A minibinder for the Leptospira divalent ion tolerance protein

This site on the divalent ion tolerance protein from Leptospira posed the problem of gripping a surface with few hydrophobic side chains. Its small nonpolar patch lay among acidic and basic residues on helices, next to largely polar loops. All structures and binding outcomes described here came from a structure prediction model, and none was measured in the laboratory.

Target sequence: MEFEIEYVTVYTTFPSKAEAKETAKILVTEKLAACANLIDQMESIYVWNEQLEETTEVVCLLKTTMEKSEPLIQRIRDLHSYDIPCIVGWPILKGNPSYLDWIRKSL

Starting minibinder, 86 residues: GELERYLRELLIALREEGKEDMIEAMREALERGDADAFYRAALLAGTSEELRSLVKAIMRVLNKNDSEATYREVKAEFFRVAEELQ

Folding the sequences together gives this model.
């Protein structure tokens, strides 16, 4: 059984609230995402240059359509301060119909 | 320093690309102490690979430091460099 994916959440993380907030405003204003959710104080644990790193980052969840997900991802890459930013898409399989409709109408 | 060098290269590149409006937006944001407006103007200035690289370097500096003291330094260096490039 196959589902058509019409809506996508794009997940990305930023090193600061200021960068996250201003980037999100650009993405919404340019109509690449209908909205952005910011969650501060996320802890990241990873290995970098053979060292275990622990940092604090800001989560950004962007709601958009499948059609706009690729240009959205590219725009985030262009704006993001990291050389290799975390930017991934998650399909929205089901949701509140009026909210999903709002996403499309906002774009 | 490092911040001065990045700002100098950014302002030179913006002038070479005819983007004095972006330089003015940054100046106005710094003059009124609007850190958010400065962040946004800088992010929007990255319209080419060269400009994006310079903006990302400046953003990394801004992301690491005490925001109030850092913005005072950014403002001082911005105006000094802009005047030197007259």
């Amino acid at each position: 059984m196959e589902f058509e994916i019409e809506y996508v959440t794009v997940y990305t993380t930023f090193p600061s609230k200021a960068e996250a907030k201003e980037t999100a405003k650009i993405l919404v204003t340019e109509k690449l995402a209908a909205c952005a959710n910011l969650i501060d104080q996320m802890e990241s644990i990873y290995v970098w240059n053979e060292q275990l790193e622990e940092t604090t980052e800001v989560v950004c969840l962007l709601k958009t359509t499948m059609e706009k997900s690729e240009p959205l991802i590219q725009r985030i890459r262009d704006l993001h301060s990291y050389d290799i930013p975390c930017i991934v898409g998650w399909p929205i399989l089901k949701g509140n119909p009026s909210y999903l409709d709002w996403i499309r109408k906002s774009l | 320093g490092e911040l001065e060098r990045y700002l100098r290269e950014l302002l030179i590149a913006l002038r070479e690309e005819g983007k004095e409006d972006m330089i003015e937006a940054m100046r106005e944001a710094l003059e009124r102490g609007d850190a958010d407006a400065f962040y946004r103007a800088a992010l929007l200035a990255g319209t080419s690979e060269e400009l994006r690289s310079l903006v990302k370097a400046i953003m990394r500096v801004l992301n690491k430091n005490d925001s109030e003291a850092t913005y005072r330094e950014v403002k001082a260096e911005f105006f000094r460099v802009a005047e030197e490039l007259q």

The starting design, which served as the first lead, met the target with helices 3 and 4. Its helix 3 lay against target A18, K21, E22, I26 and L79, while its helix 4 reached target P15, S16 and E19 and the stretch from R77 to D83. Each mutant was made from the current lead and compared with it, and all substitutions were in the binder.

1. M59->I replaced a helix 4 methionine that only grazed target S81. The modelled interface improved, and the mutant became the current lead. I59 rested against both E19 and S81 of the target. A branched, less flexible side chain probably filled the space between them more steadily than methionine had.

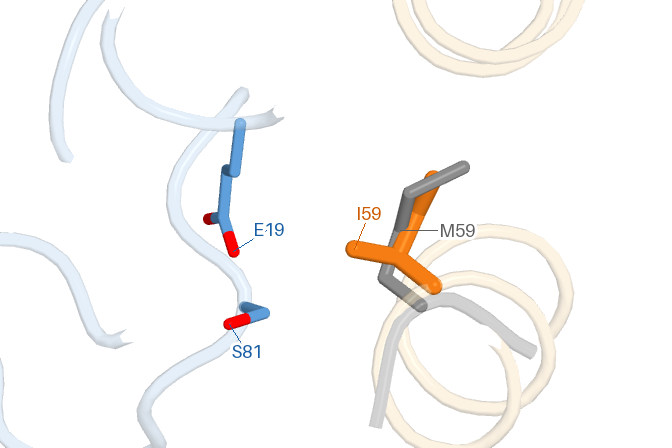
M59->I beside target E19 and S81, with the old side chain in gray, the new one in orange and target residues in blue. These views use one predicted model apiece and draw its polar contacts as dashes; the text goes by what most predictions agree on, which may be fewer bonds.

2. D36->F and Y39->E were made together in helix 3. D36 had formed a salt bridge with target K21 while lying against the like-charged E22, and Y39 had covered target A18, E19 and E22. Computed binding went down sharply, and the binder could not be placed reliably. A glutamate facing acidic residues was a plausible cause, but its effect could not be separated from that of the phenylalanine.

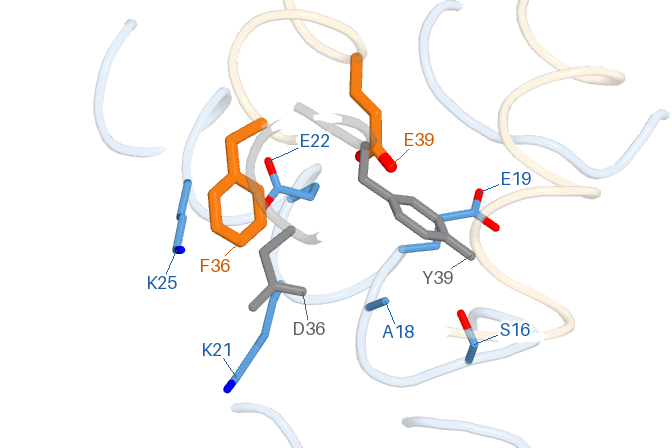
Y39->E and D36->F with target A18, E19, K21 and E22.

3. R52->K and I59->Y altered helix 4, where R52 had made a salt bridge with target D78 and I59 had touched target E19 and S81. The pair was predicted to be very damaging and left no dependable model of the complex. Tyrosine may have been too large for the space, or lysine may have paired less well with D78 despite keeping the charge.

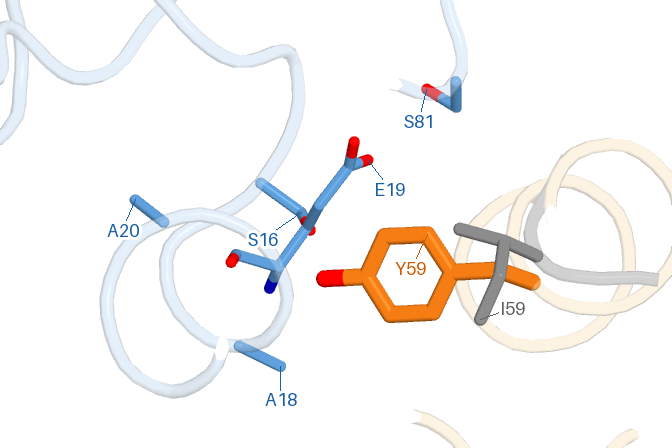
I59->Y among target S16, A18, E19, A20 and S81.

4. Y39->K, on its own, exchanged the ring lying over target A18, E19 and E22 for a flexible, positively charged chain. Predicted binding was greatly reduced, and the new contacts were uncertain. Although lysine complemented the nearby glutamates in charge, the position seemed to depend more on nonpolar packing against the carbon portions of the target's side chains.

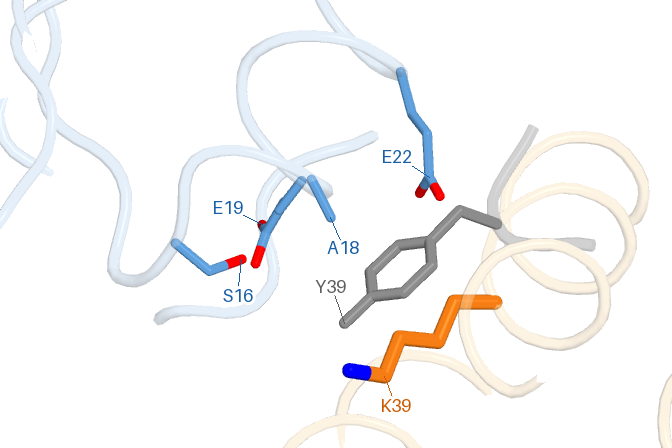
Y39->K facing target S16, A18, E19 and E22.

5. R40->N and R60->K replaced arginines in helices 3 and 4. R40 had leaned on target E22 and I26 and paired with the charge of E22, close to the like-charged K25. R60 had hydrogen-bonded to the backbone of target S81 and formed a salt bridge with D83. The modelled interface deteriorated severely, leaving no trustworthy arrangement. Asparagine lacked the reach of arginine, and lysine its broad hydrogen-bonding head, so either loss could have been responsible.

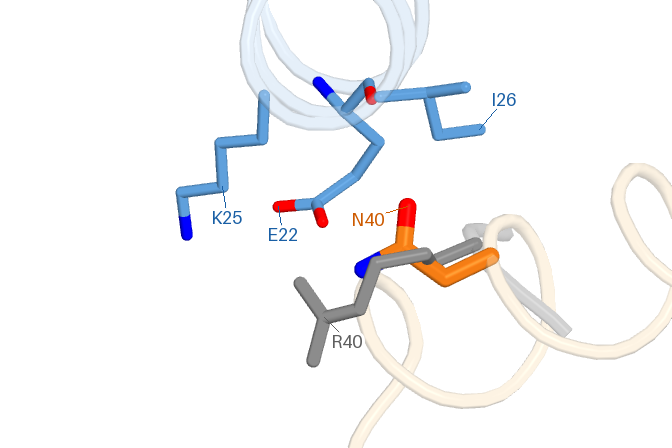
R40->N next to target E22, K25 and I26.

6. R40->E reversed the charge of the arginine that lay against target E22 and I26, near K25. This was computed to be highly unfavorable, and the binder's placement became uncertain. Any attraction to K25 was apparently outweighed by turning the salt bridge with E22 into a repulsion, perhaps along with poorer coverage of I26.

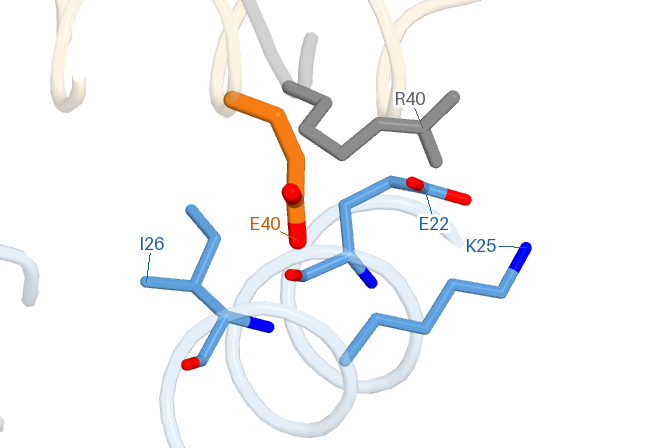
R40->E with target E22, K25 and I26.

7. M22->H in binder helix 2 and D66->E in the loop after helix 4 changed residues that had no consistent contact with the target. Computed binding went up, and both substitutions were carried forward in the current lead. Binder E66 gained a hydrogen bond to target S16, while binder H22 still made no lasting contact. The extra methylene of glutamate probably brought the carboxylate within reach of the serine, although neither substitution was tested alone.

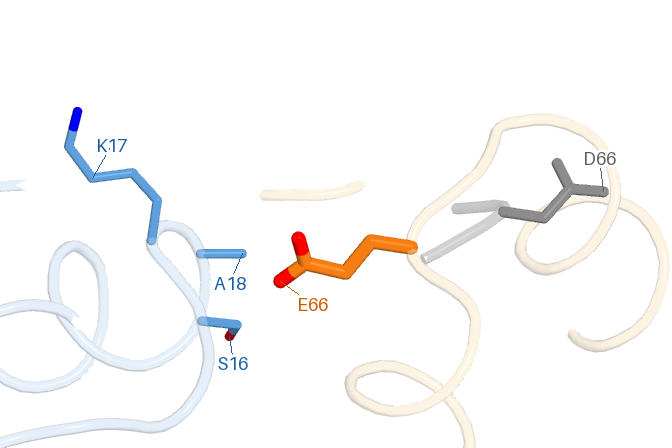
D66->E near target S16, K17 and A18.

8. L44->M and N63->R replaced a helix 3 leucine that touched target I26 and a helix 4 asparagine that hydrogen-bonded to target S16 and E19. Predicted binding was much reduced, with no clear docking geometry. Arginine may have been too long for the close polar contacts of asparagine, though the more flexible methionine could also have contributed.

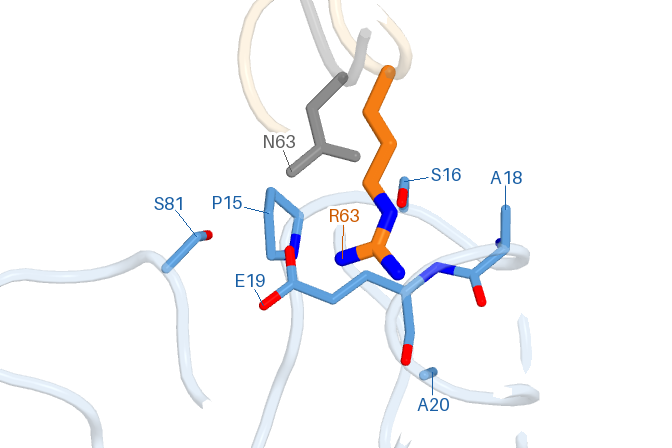
N63->R among target P15, S16, E19 and S81.

9. L44->Y put an aromatic ring in place of the leucine resting on target I26. The substitution was predicted to be severely damaging, and no new contacts could be assigned with confidence. The larger ring and its polar hydroxyl probably fitted this small hydrophobic patch less well than leucine did.

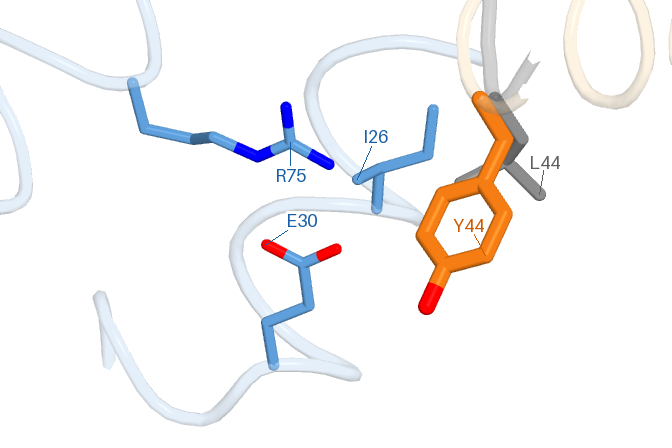
L44->Y alongside target I26, E30 and R75.

10. N65->D added a negative charge at a binder loop position that had no regular contact with the target. It was predicted to be tolerated, with computed binding essentially unchanged, and it was not carried forward. D65 found no steady partner either, which probably explained why a change of charge with little change of shape mattered so little.

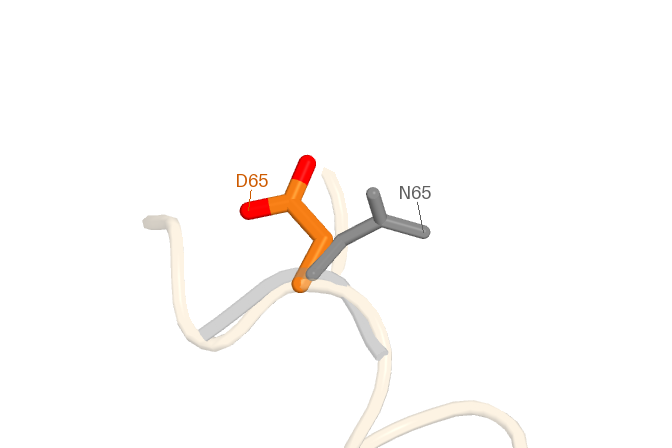
N65->D in the binder, with no target residue near enough to be drawn.

11. M26->Y changed a methionine in binder helix 2 that made no sustained contact with the target. The modelled interface deteriorated greatly, and the binder lost its well-defined placement. Contacts with the target did not explain this result. One possibility was that tyrosine disturbed the packing of the binder's own helices.

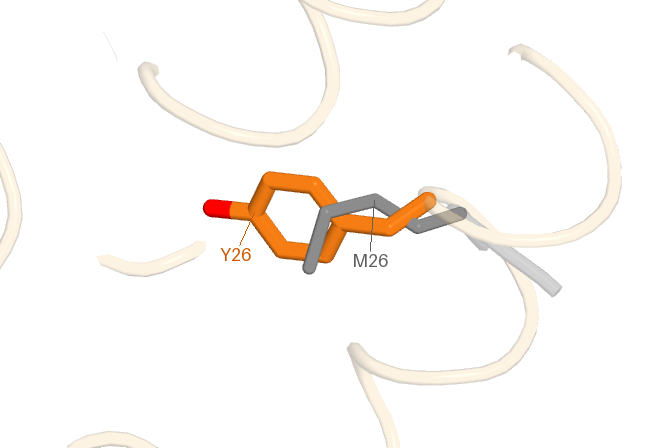
M26->Y in the binder, with no target residue close enough to appear.

12. R52->L placed a shorter, nonpolar side chain where the helix 4 arginine had lain against target D78. Computed binding dropped steeply, and no reliable complex emerged. Although the current lead showed only packing here, an earlier lead had shown a salt bridge, suggesting that a long, positive side chain suited the aspartate in a way leucine could not.

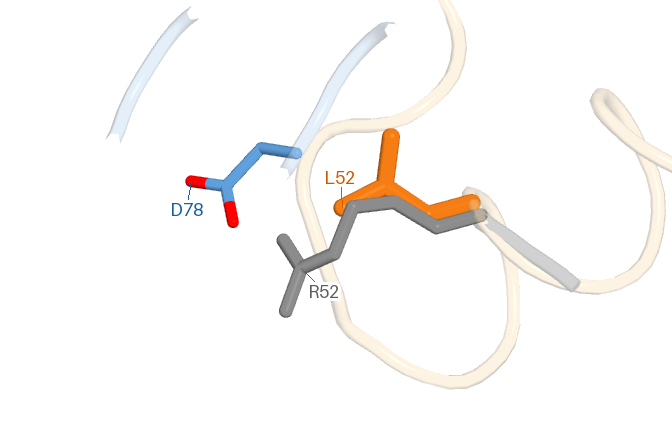
R52->L opposite target D78.

13. Y39->Q was combined with K56->H. Y39 had covered target A18, E19 and E22, while K56 in helix 4 had hydrogen-bonded to the backbone of target R77 and H80 and lain against H80 and S81. The combination was computed to be strongly unfavorable, and its contacts were unresolved. Histidine may have fallen short of the backbone carbonyls, and glutamine offered less nonpolar surface than tyrosine, but the share of each remained unknown.

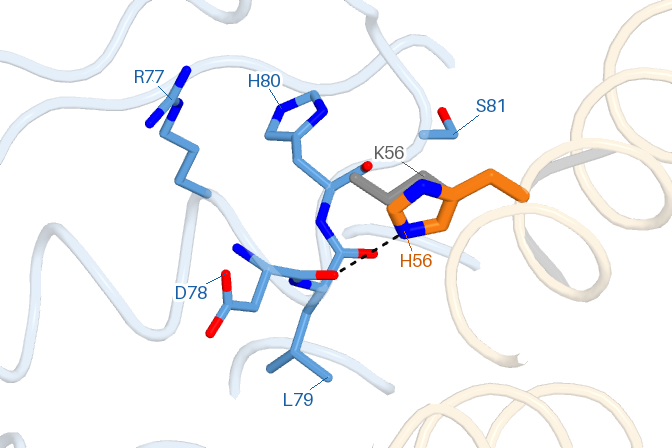
K56->H beside target R77, D78, L79, H80 and S81.

14. N63->V swapped the asparagine that hydrogen-bonded to target S16 and E19 for a nonpolar residue of similar size. Predicted binding was sharply reduced, and the model settled on no convincing orientation. The valine side chain could neither donate nor accept a hydrogen bond, so it probably left these polar target groups without a partner.

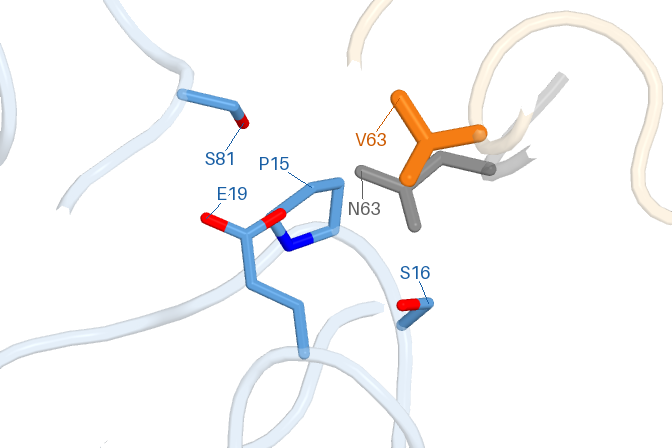
N63->V with target P15, S16, E19 and S81.

15. R40->M and I59->E removed a charge from helix 3 and added one to helix 4. In the current lead, R40 lay against target E22 and I26, and I59 against target E19 and S81. Together they were predicted to be highly damaging, with the bound geometry left in doubt. The new glutamate may have been repelled by E19, and methionine could not offset the charge of E22. The mutant did not distinguish between these explanations.

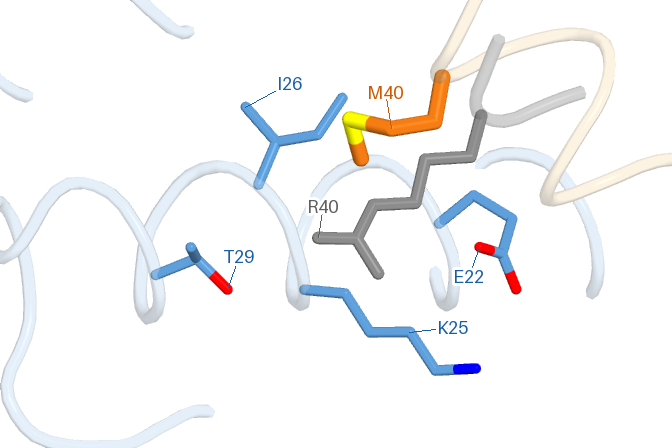
R40->M near target E22, K25, I26 and T29.

16. L43->A shortened the helix 3 leucine that nestled against target E22, I26 and L79. The modelled interface deteriorated drastically and could no longer be defined with confidence. A methyl group was probably too small to span I26 and L79, which would have left the site's main hydrophobic patch poorly covered.

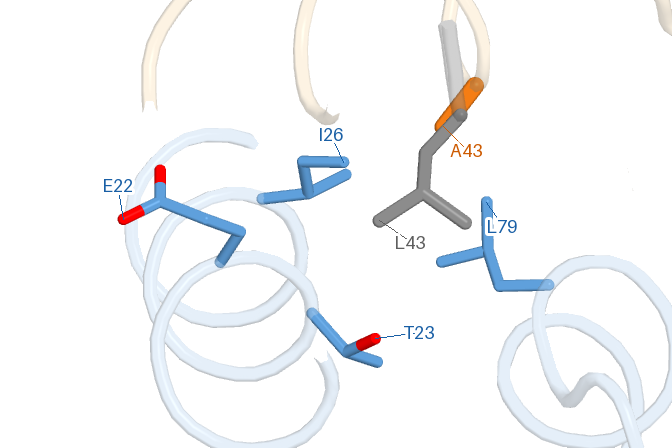
L43->A facing target E22, T23, I26 and L79.

17. D36->H replaced a helix 3 aspartate that sat against the like-charged target E22 and, in the current lead, no longer showed its salt bridge to K21. The substitution was predicted to be advantageous, and this mutant became the current lead. H36 hydrogen-bonded to target E22 and lay against A18, K21 and E22. The gain likely came from exchanging a repulsion for a hydrogen bond, with added packing from the ring.

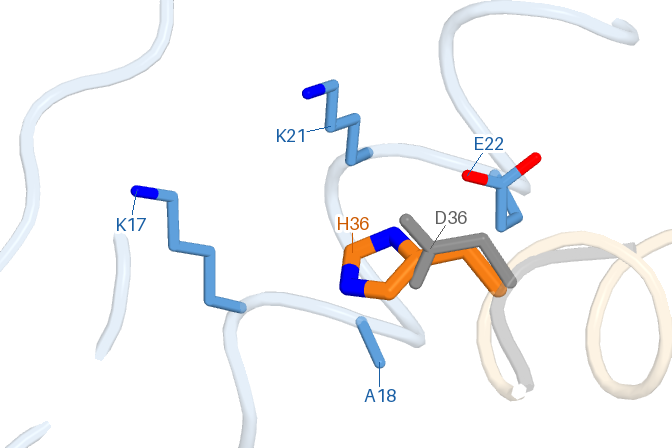
D36->H beside target K17, A18, K21 and E22.

18. Y39->Q was paired with R60->E. Y39 had rested on target A18, E19 and E22, and R60 had touched target S81, hydrogen-bonded to its backbone and formed a salt bridge with D83. Computed binding fell far below that of the current lead, and no credible placement was found. Glutamate could not donate the backbone hydrogen bond and would be expected to repel D83. Glutamine may have added to the loss, but it was not tested alone.

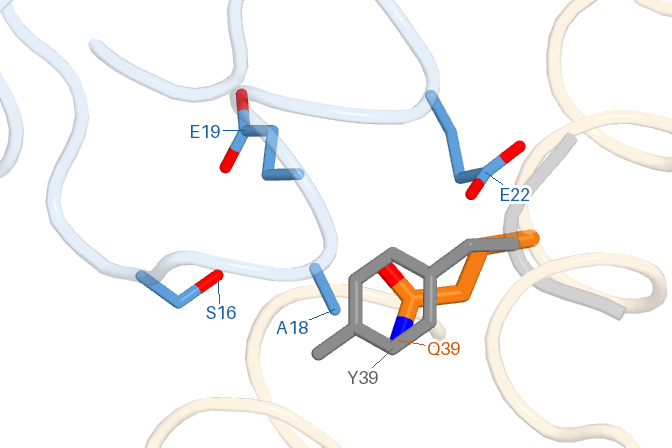
Y39->Q with target S16, A18, E19 and E22.

19. Y39->I and V61->E changed the tyrosine over target A18, E19 and E22 and a helix 4 valine with no persistent target contact. Predicted binding was improved, and both substitutions entered the current lead. I39 touched only target E22, E61 gained no steady partner, and binder H36 lost its contact with target K21, so the contacts did not account for the gain. Isoleucine may have kept the nonpolar packing that mattered, while glutamate may have suited the binder's own helix. Neither could be credited separately.

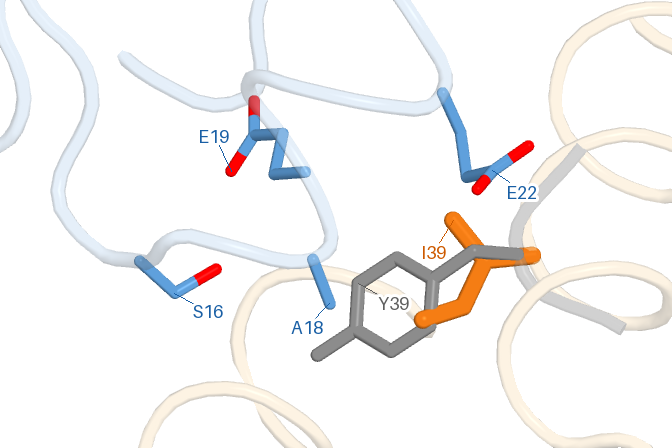
Y39->I next to target S16, A18, E19 and E22.

Mutant 19 was the best design overall. It carried M22->H, D36->H, Y39->I, M59->I, V61->E and D66->E. Its interface was modelled with confidence, and its predicted binding was much improved over the starting design.

Final sequence: GELERYLRELLIALREEGKEDHIEAMREALERGDAHAFIRAALLAGTSEELRSLVKAIIRELNKNESEATYREVKAEFFRVAEELQ

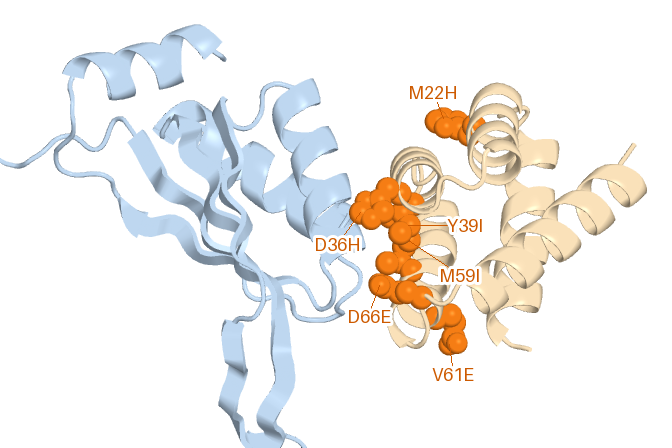
The whole final complex, with the target in pale blue, the binder in pale orange and the side chains that differ from the start as orange spheres.

On binder helix 3, the predictions favored leucines at 43 and 44 to cover the patch formed by target I26 and L79. Around target E22, they favored histidine over aspartate at binder position 36, a largely nonpolar side chain at 39, and arginine at 40 for both packing and charge pairing. Position 39 did not require a ring, since isoleucine served there in the presence of V61->E.

On helix 4, they favored long, basic side chains: R52 for target D78, K56 for the target backbone at R77, and R60 for target S81 and D83. The evidence for K56 and R60 came only from their contacts and from double mutants. Binder position 59 preferred a compact hydrophobic residue against target E19 and S81, and position 63 a small amide that could hydrogen-bond to target S16 and E19. Binder E66 also reached S16, though its predicted benefit was not separated from that of M22->H.

The predictions argued against reversing the charge at binder position 40, placing lysine at 39, shrinking 43 to alanine, enlarging 44 to tyrosine, or making 52 or 63 nonpolar. They also disfavored tyrosine at binder position 26, even though that position made no steady contact with the target. Overall, they favored aliphatic packing supported by polar side chains with the length and charge to reach the target's carboxylates, hydroxyls and backbone carbonyls.